# Editing a minibinder against a DUF302 domain-containing protein

The starting design was an 81-residue helical minibinder set against a DUF302 domain-containing protein from Thermococci.

Target sequence, possibly one domain of the full protein: MEFYYVRRFEEDLDFVWERFKEKLEEGGFLLIGERIPVAITEGENGIIADYHLLFICHSELVEELVKIDPNIGALLPCTGFGYRKEDGNYLGVALPSIAWKVAGEKVVELMEPIEEKLKKIIDSL

Starting binder sequence: RERERDVDPRTGRRFMRSLEAFLRRAPREEGRRTIRYIARNPDRFRPYFREAGAAEKFAAVLEAARRGDPASFERAFALFQ

The predicted pose of the binder on its target:
Amino acid sequence: MEFYYVRRFEEDLDFVWERFKEKLEEGGFLLIGERIPVAITEGENGIIADYHLLFICHSELVEELVKIDPNIGALLPCTGFGYRKEDGNYLGVALPSIAWKVAGEKVVELMEPIEEKLKKIIDSL
Amino acid sequence: RERERDVDPRTGRRFMRSLEAFLRRAPREEGRRTIRYIARNPDRFRPYFREAGAAEKFAAVLEAARRGDPASFERAFALFQ
């Protein structure tokens, strides 16, 4: 069971990242923050570089989520990520239906349409 | 945050190669949307064009979006081959 959806790209990481942001905004998502921690790390997964983080919000759902669990902020906002490896560039998102499963089935059900939309955006890149 | 990132020439060239490949292969409608998106966010994209030595391409992107006519877009596309 994967808590993320990720695609490999031959295209430059910054290019696909900018296209991702464009498609998210066109899809009605609010991009509330971005971090590119400077790191070249070497470990069991090889060399990972240029790690990108994106904080994605769909504010219309926050009210409904808070009604279900006022501590839902522990899981907000949705996270996009990207990084470079030797074999290509990677871009993905957390899957709310799996990553947020601990918050209960009603939360998962609310987030499933968002998850589908995020997957389609990544597939369209 | 992205407007604070330093873009070096290698990063600019990598970005530009991917943009060029994309504009060559994408349907013209999608290419026009991308050109307009770049033009709406000039501060985000200018560093990539500048560091890639592609100031003429950037100017054509801005002009195509400003004019909006098919001929202007085709002139911009021609620069990306």
């Amino acid at each position: 069971m994967e808590f993320y959806y990720v695609r490999r790209f031959e295209e430059d990481l910054d290019f696909v990242w900018e296209r991702f942001k464009e498609k998210l905004e066109e899809g009605g998502f609010l991009l509330i923050g971005e971090r590119i921690p400077v790191a070249i790390t070497e470990g069991e997964n090889g060399i990972i570089a240029d790690y990108h983080l994106l904080f994605i919000c769909h504010s219309e759902l926050v009210e409904e989520l808070v009604k279900i669990d006022p501590n839902i902020g522990a899981l907000l906002p949705c996270t996009g990520f990207g990084y470079r490896k030797e074999d290509g560039n990677y871009l993905g998102v957390a899957l709310p239906s799996i990553a947020w499963k601990v918050a209960g089935e009603k939360v998962v059900e609310l987030m499933e349409p968002i998850e589908e939309k995020l997957k389609k955006i990544i597939d369209s890149l | 945050r992205e407007r604070e990132r330093d873009v070096d020439p290698r990063t600019g060239r990598r970005f530009m190669r991917s943009l060029e490949a994309f504009l060559r292969r994408a349907p013209r409608e999608e290419g026009r949307r991308t050109i307009r998106y770049i033009a709406r966010n000039p501060d985000r994209f200018r560093p990539y064009f500048r560091e890639a030595g592609a100031a003429e391409k950037f100017a054509a992107v801005l002009e195509a979006a400003r004019r909006g006519d098919p001929a202007s877009f085709e002139r911009a596309f021609a620069l990306f081959q």

All structures were computed, and each reported effect rests on a model's assessment of the predicted interface, not on a measurement.

The binder lay mainly along a target helix rich in charged residues. From binder helix 1, F15, S18, L19 and F22 gathered around the target's own F15, while R14 paired with target D12. Helix 2 placed E30, R33 and Y37 along the stretch from target R19 to E25, and helix 3 brought R44 and F45 to target E18 and Y48 to target D14. The binder's N-terminal loop reached toward target D14, R35 and I36.

Each variant was compared with the reference, meaning the best design up to that point, initially the starting design.

## S18F

Binder S18, in helix 1, hydrogen-bonded to the backbone of target D12 and rested against target F15. Much weaker binding was computed for S18F, and the edit was dropped.

The model could not place the variant reliably, so there were no new contacts to read. A serine close enough to bond to the target's backbone probably had little room around it, and phenylalanine both removed the hydroxyl and added a large ring.

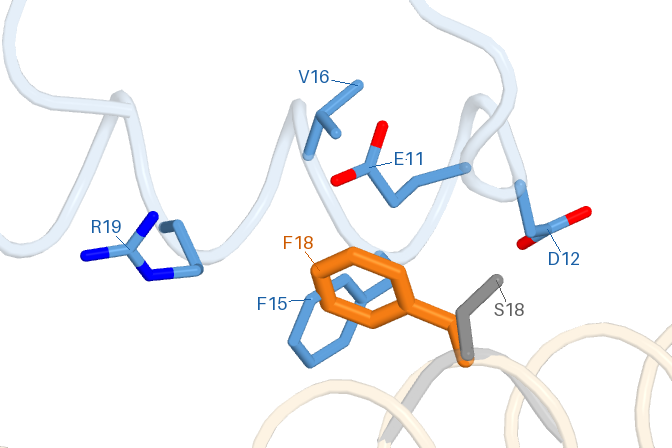
S18F overlaid on the reference pose, with the old side chain in gray, the new one in orange and target E11, D12, F15, V16 and R19 in blue. The close-ups each come from a single predicted structure, whose polar contacts are dashed; only those that persist from model to model count as bonds in the text.

## R5T

Binder R5, in the N-terminal loop, formed a salt bridge with target D14 and leaned on target I36. The model said that R5T greatly weakened the interface, so arginine stayed.

No dependable binding geometry emerged. Threonine is short and uncharged, and its inability to replace the salt bridge may have left the loop without a tether.

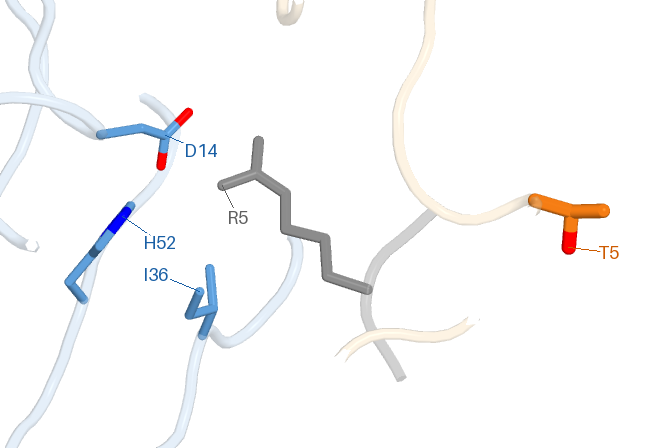
R5T overlaid on the reference pose, with target D14, I36 and H52.

## R1Y

Binder R1, at the tip of the same loop, lay near target R35, another positive residue. With R1Y, the binder was expected to bind far less avidly than the reference, which was retained.

The variant's position on the target was uncertain. Removing a repulsion would ordinarily seem helpful, and the contacts did not explain this result.

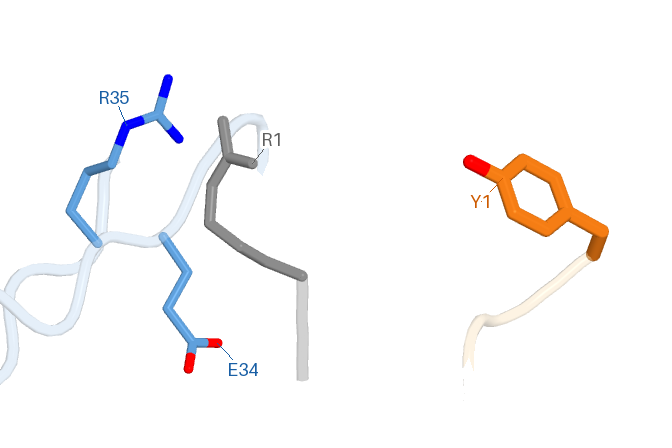
R1Y overlaid on the reference pose, with target E34 and R35.

## R25K/R33S

Binder R25, in helix 1, had no consistent contact with the target, while R33, in helix 2, sat close to the like charge of target K23. Introduced together, R25K/R33S gave a predicted affinity that was greatly improved, and this variant became the reference.

K25 also stayed out of the interface, but S33 hydrogen-bonded to target E22 and E26. Nearby, binder T34 gained hydrogen bonds to target E22, including a backbone bond, and binder Y37 gained one to target E18. Replacing a long cation beside a lysine with a small hydroxyl group plausibly let helix 2 settle against the glutamates. Neither edit was tested alone, however, so the gain belonged to the pair.

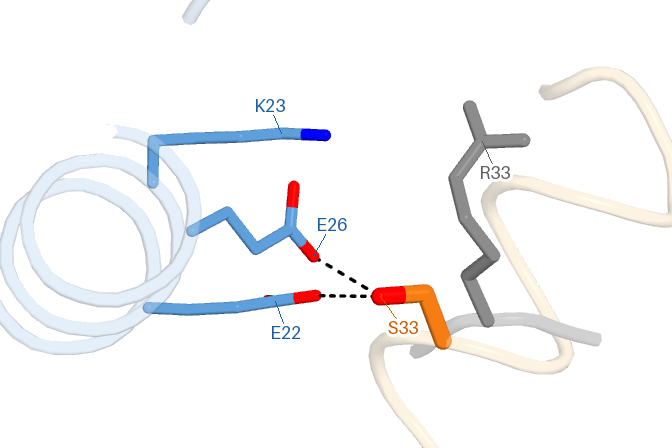
R33S, with target E22, K23 and E26.

## E2D

Binder E2, in the N-terminal loop, made no lasting contact with the target. The model's call for E2D was that binding stayed about flat, and the edit was not adopted.

D2 lay against target R35 and formed a salt bridge with it. An ion pair on a flexible, probably exposed loop may earn little more than it costs in lost hydration and mobility.

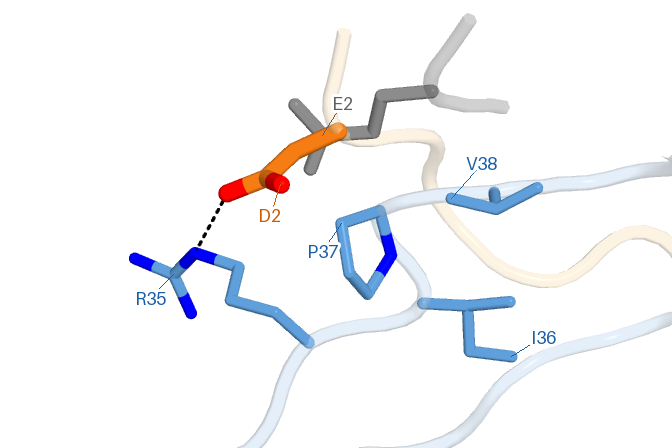
E2D, with target R35, I36, P37 and V38.

## E2A

The same binder glutamate, still without a regular partner in the reference, was next changed to alanine. Under E2A, predicted binding was essentially unaffected, and the reference stood.

A2 did not engage the target either. Taken with E2D, this suggested that the interface depended little on a charge at position 2.

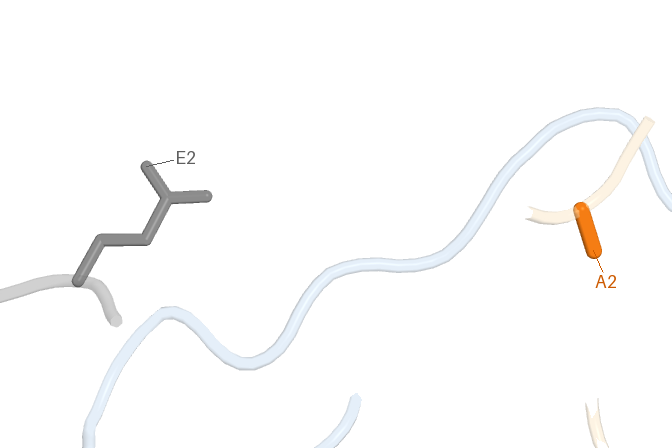
E2A, with the old binder laid onto the new pose and no target residue near enough to draw.

## F45L

Binder F45, in helix 3, rested against target E18. Tighter binding was computed for F45L, and the edit joined R25K/R33S in the reference.

L45 kept the contact with target E18. Elsewhere, binder R40 gained a salt bridge with target E25, and binder R5 lost its packing against target I36. Leucine can cover the methylene groups of a glutamate with less bulk than a phenyl ring, which may have allowed a small, favorable adjustment of the neighboring helices.

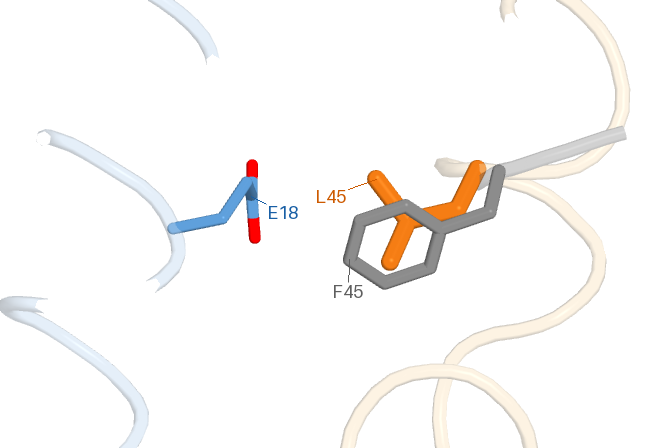
F45L, with target E18.

## F15A

The binder's F15, in helix 1, lay against target D14 and F15. According to the model, F15A severely weakened the interface, and phenylalanine was kept.

No trustworthy complex was predicted. Cutting the ring back to a methyl group probably left a gap in the nonpolar cluster around target F15, an important patch on an otherwise highly charged surface.

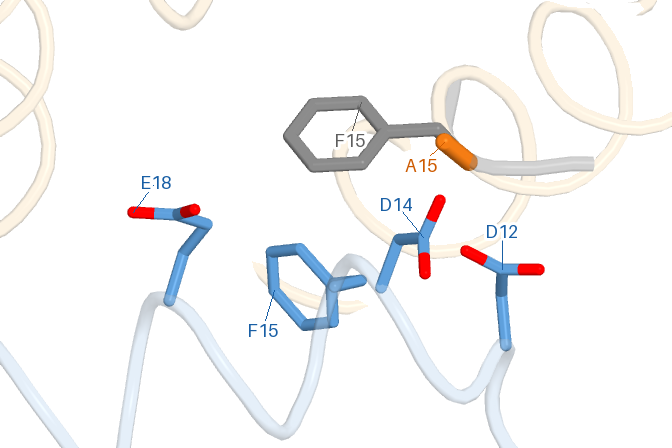
Binder edit F15A overlaid on the reference pose, with target D12, D14, F15 and E18.

## F22D

Binder F22, farther along helix 1, packed against target F15 and R19. The binder with F22D was predicted to bind far less avidly than the reference and was set aside.

The model found no convincing placement for it. Although aspartate might in principle pair with target R19, it offers little nonpolar surface, and burying its charge beside target F15 would likely be costly.

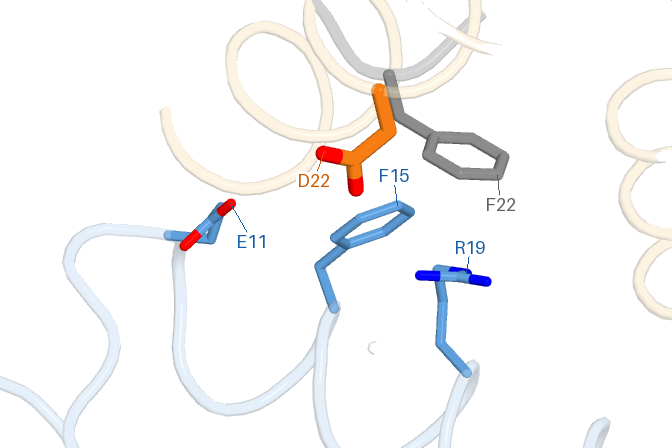
F22D overlaid on the reference pose, with target E11, F15 and R19.

## R1K/R14H

In the reference, binder R1 only grazed target I36. Binder R14, in helix 1, packed and formed a salt bridge with target D12, near the like charge of target R84. Introducing R1K/R14H badly compromised the predicted affinity, and neither edit was carried forward.

The complex was too uncertain to inspect. Histidine is shorter than arginine and mostly neutral, so loss of the bridge to target D12 seemed a likelier cause than the conservative R1K. The pairing left that unproven, particularly since R1Y had shown that position 1 could matter.

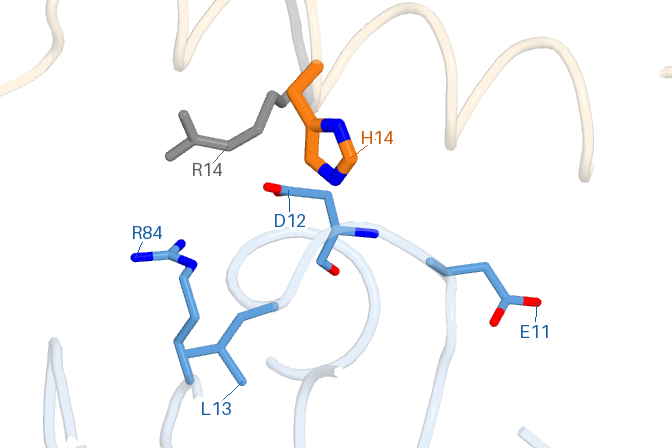
R14H overlaid on the reference pose, with target E11, D12, L13 and R84.

## T34I

Binder T34, in helix 2, held target E22 through side-chain and backbone hydrogen bonding. The prediction for T34I was that binding went sharply down, so threonine remained.

The variant had no well-defined pose. Isoleucine keeps threonine's branched shape but replaces the hydroxyl with a larger, nonpolar group, which probably crowded target E22 while depriving it of a hydrogen-bond donor.

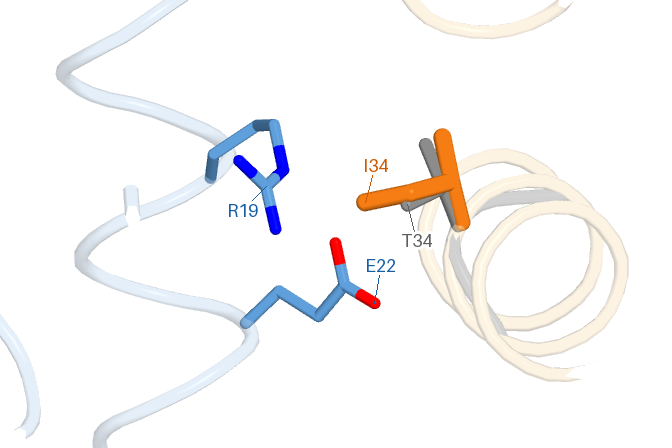
T34I overlaid on the reference pose, with target R19 and E22.

## R1Q

Binder R1, with its glancing contact to target I36, was changed to glutamine. Under R1Q, modelled binding was about the same, and the reference did not change.

Q1 rested against target R35. A positive charge thus appeared unnecessary here. The R1Y result may have reflected something particular to tyrosine, although that edit was made in a different reference.

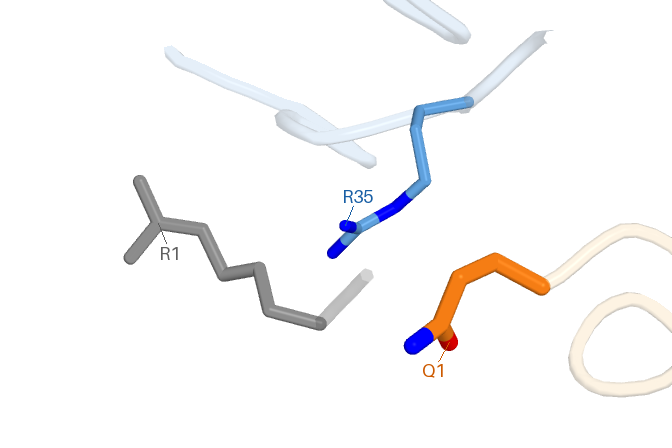
R1Q, with target R35 and the old binder laid onto the new pose.

## L19F/Y37R

Binder L19, in helix 1, touched target F15. Binder Y37, in helix 2, hydrogen-bonded to target E18 and lay across target E18, K21 and E22. Far weaker binding was computed for L19F/Y37R, and both edits were discarded.

No reliable arrangement of the chains was obtained. Phenylalanine might have overfilled the cluster around target F15, and arginine might have been repelled by target K21, but this variant could not separate the possibilities.

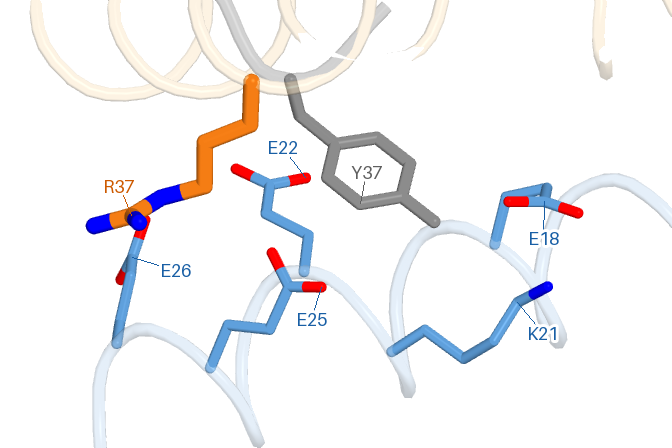
Y37R overlaid on the reference pose, with target E18, K21, E22, E25 and E26.

## S33G

Binder S33 hydrogen-bonded from helix 2 to target E22 and E26. The model indicated that S33G greatly weakened the interface, and serine was retained.

G33 had no persistent target contact, and the binder shifted position. Glycine lacks the hydroxyl and also tends to destabilize helices, and either could have contributed. Since glycine avoids the repulsion from target K23 just as serine does, simply being rid of arginine was apparently not enough.

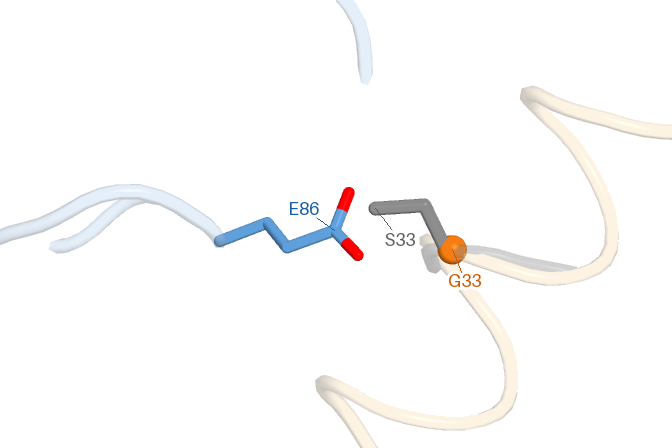
S33G, with target E86 and the old binder laid onto the new pose.

## R14P

Binder R14, the helix 1 salt-bridge partner of target D12, was this time edited alone. With R14P, the binder was expected to bind much less avidly than the reference, and the edit was rejected.

The model did not settle on a binding mode. Proline cannot form the salt bridge and, lacking a backbone amide hydrogen, may also have distorted helix 1. Both variants that replaced R14 were consistent with a need for its pairing with target D12, though neither tested the charge cleanly.

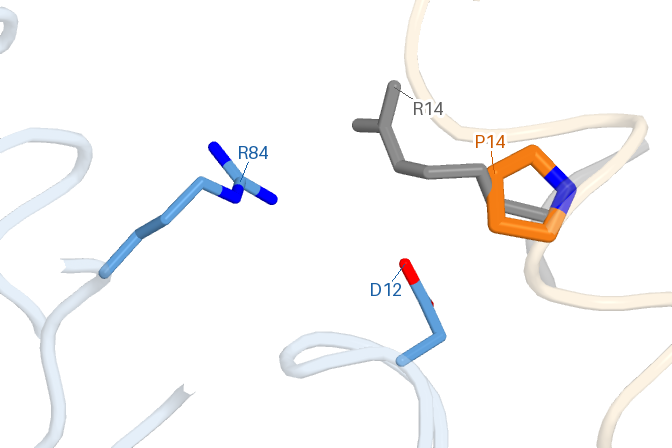
R14P overlaid on the reference pose, with target D12 and R84.

## E2Q/L45Y

Binder E2 by now just brushed target R35, and binder L45 sat against target E18. Introduced into the binder, E2Q/L45Y gave a computed affinity that was severely compromised, so the reference was kept.

New contacts could not be assigned with confidence. Because position 2 had tolerated aspartate and alanine, suspicion fell on L45Y, though it was not isolated. A poor fit for a large ring beside target E18 would agree with the earlier advantage of leucine over phenylalanine.

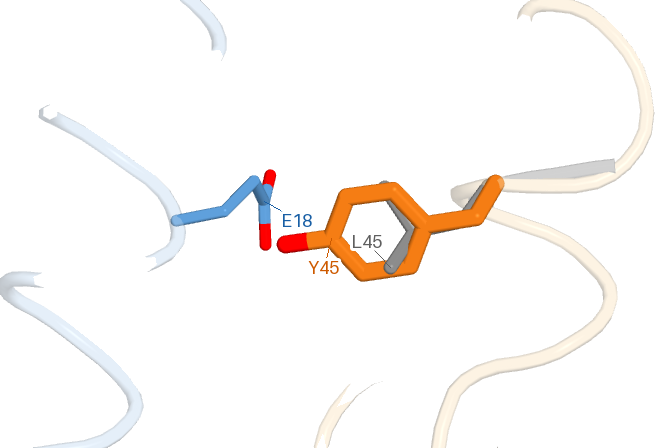
L45Y overlaid on the reference pose, with target E18.

## F22W/Y37R

Binder F22 covered target F15 and R19, while binder Y37 spanned target E18, K21 and E22 and hydrogen-bonded to E18. The model's call for F22W/Y37R was that binding fell steeply, and neither edit was kept.

W22 still touched target F15 and R19. R37 kept the tyrosine's packing partners and formed salt bridges with target E18 and E25, but brought its charge close to target K21. Binder R5, F15 and S18 picked up contacts with target P37, D12 and E11, respectively. Meanwhile, binder R14 lost its bridge to target D12 and moved away from target R84, and binder E30 lost its bridge to target R19.

The new side chains may have rearranged the interface at the expense of better-placed ion pairs. Y37R had appeared in two poorly ranked variants, but always with another edit, so its own effect remained unknown.

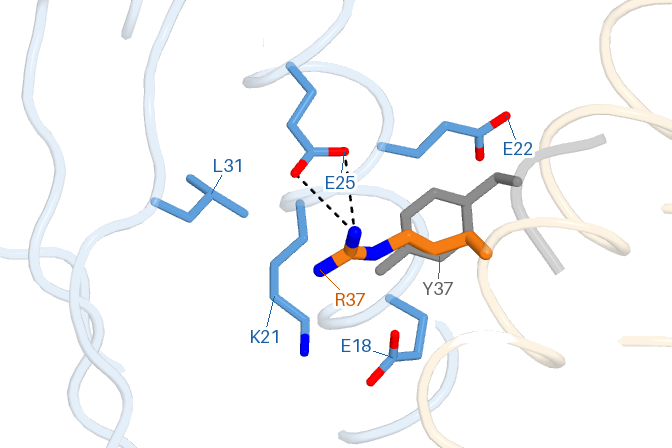
Y37R, with target E18, K21, E22, E25 and L31.

## E2D in the F45L background

E2D was tried again, now in a reference where binder E2 lightly touched target R35. Under this edit, predicted binding was largely unaffected, and glutamate stayed.

D2 again packed and formed a salt bridge with target R35, while binder E30 lost its bridge to target K23. These changes may have offset each other, although the earlier E2D result suggested that the loop's ion pair was worth little anyway.

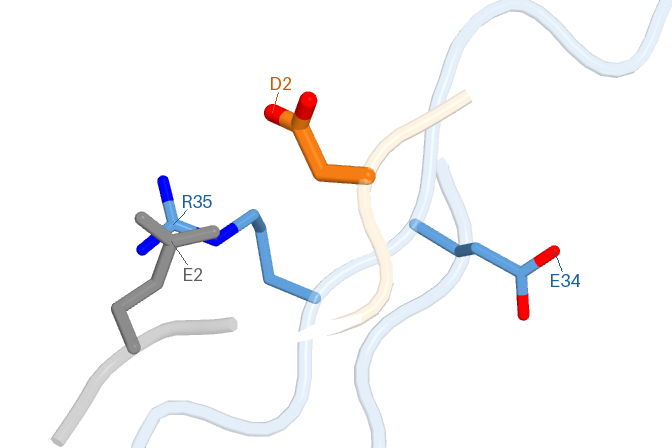
E2D, with target E34 and R35 and the old binder laid onto the new pose.

## The final design: R25K/R33S/F45L

The best design overall carried R25K/R33S/F45L. It had a confidently modelled interface and was predicted to bind far better than the start.

Final binder sequence: RERERDVDPRTGRRFMRSLEAFLRKAPREEGRSTIRYIARNPDRLRPYFREAGAAEKFAAVLEAARRGDPASFERAFALFQ

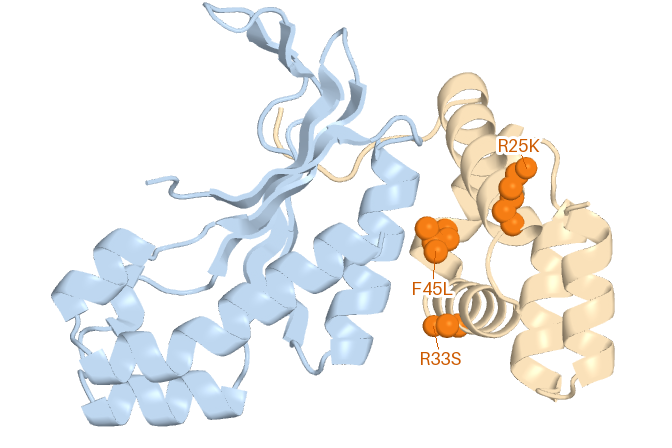
The final complex, with the target in pale blue, the binder in pale orange and the side chains changed by R25K/R33S/F45L as orange spheres.

## What this target wants from a binder

The predictions favored a closely fitted nonpolar cluster around target F15, built from binder F15, L19 and F22, with a small serine at position 18 bonding to the backbone of target D12. Shrinking binder F15, charging position 22 or enlarging position 18 each carried a large predicted cost. Beside this cluster, the model preferred arginine at binder positions 5 and 14, long and positive enough for R5 to reach target D14 and D50 and for R14 to reach target D12.

Along the target's glutamates, the predictions favored small hydroxyl side chains, with binder S33 bonding to target E22 and E26 and binder T34 to target E22. Against target E18, leucine suited position 45 better than phenylalanine, and variants that replaced binder Y37 fared poorly, though only paired edits tested it. Binder E30, R40, R44 and Y48 added polar contacts but were never varied.

The predictions argued against glycine or proline at the helical contact positions tested, against a nonpolar residue at position 34 and, less certainly, against cations beside target K21 or K23. Binder positions 1 and 2 accepted some edits, though not tyrosine at position 1, and yielded no gain. An added salt bridge did not by itself improve predicted binding: the model favored side chains whose size and polarity fitted the target helix while preserving the main contacts around them.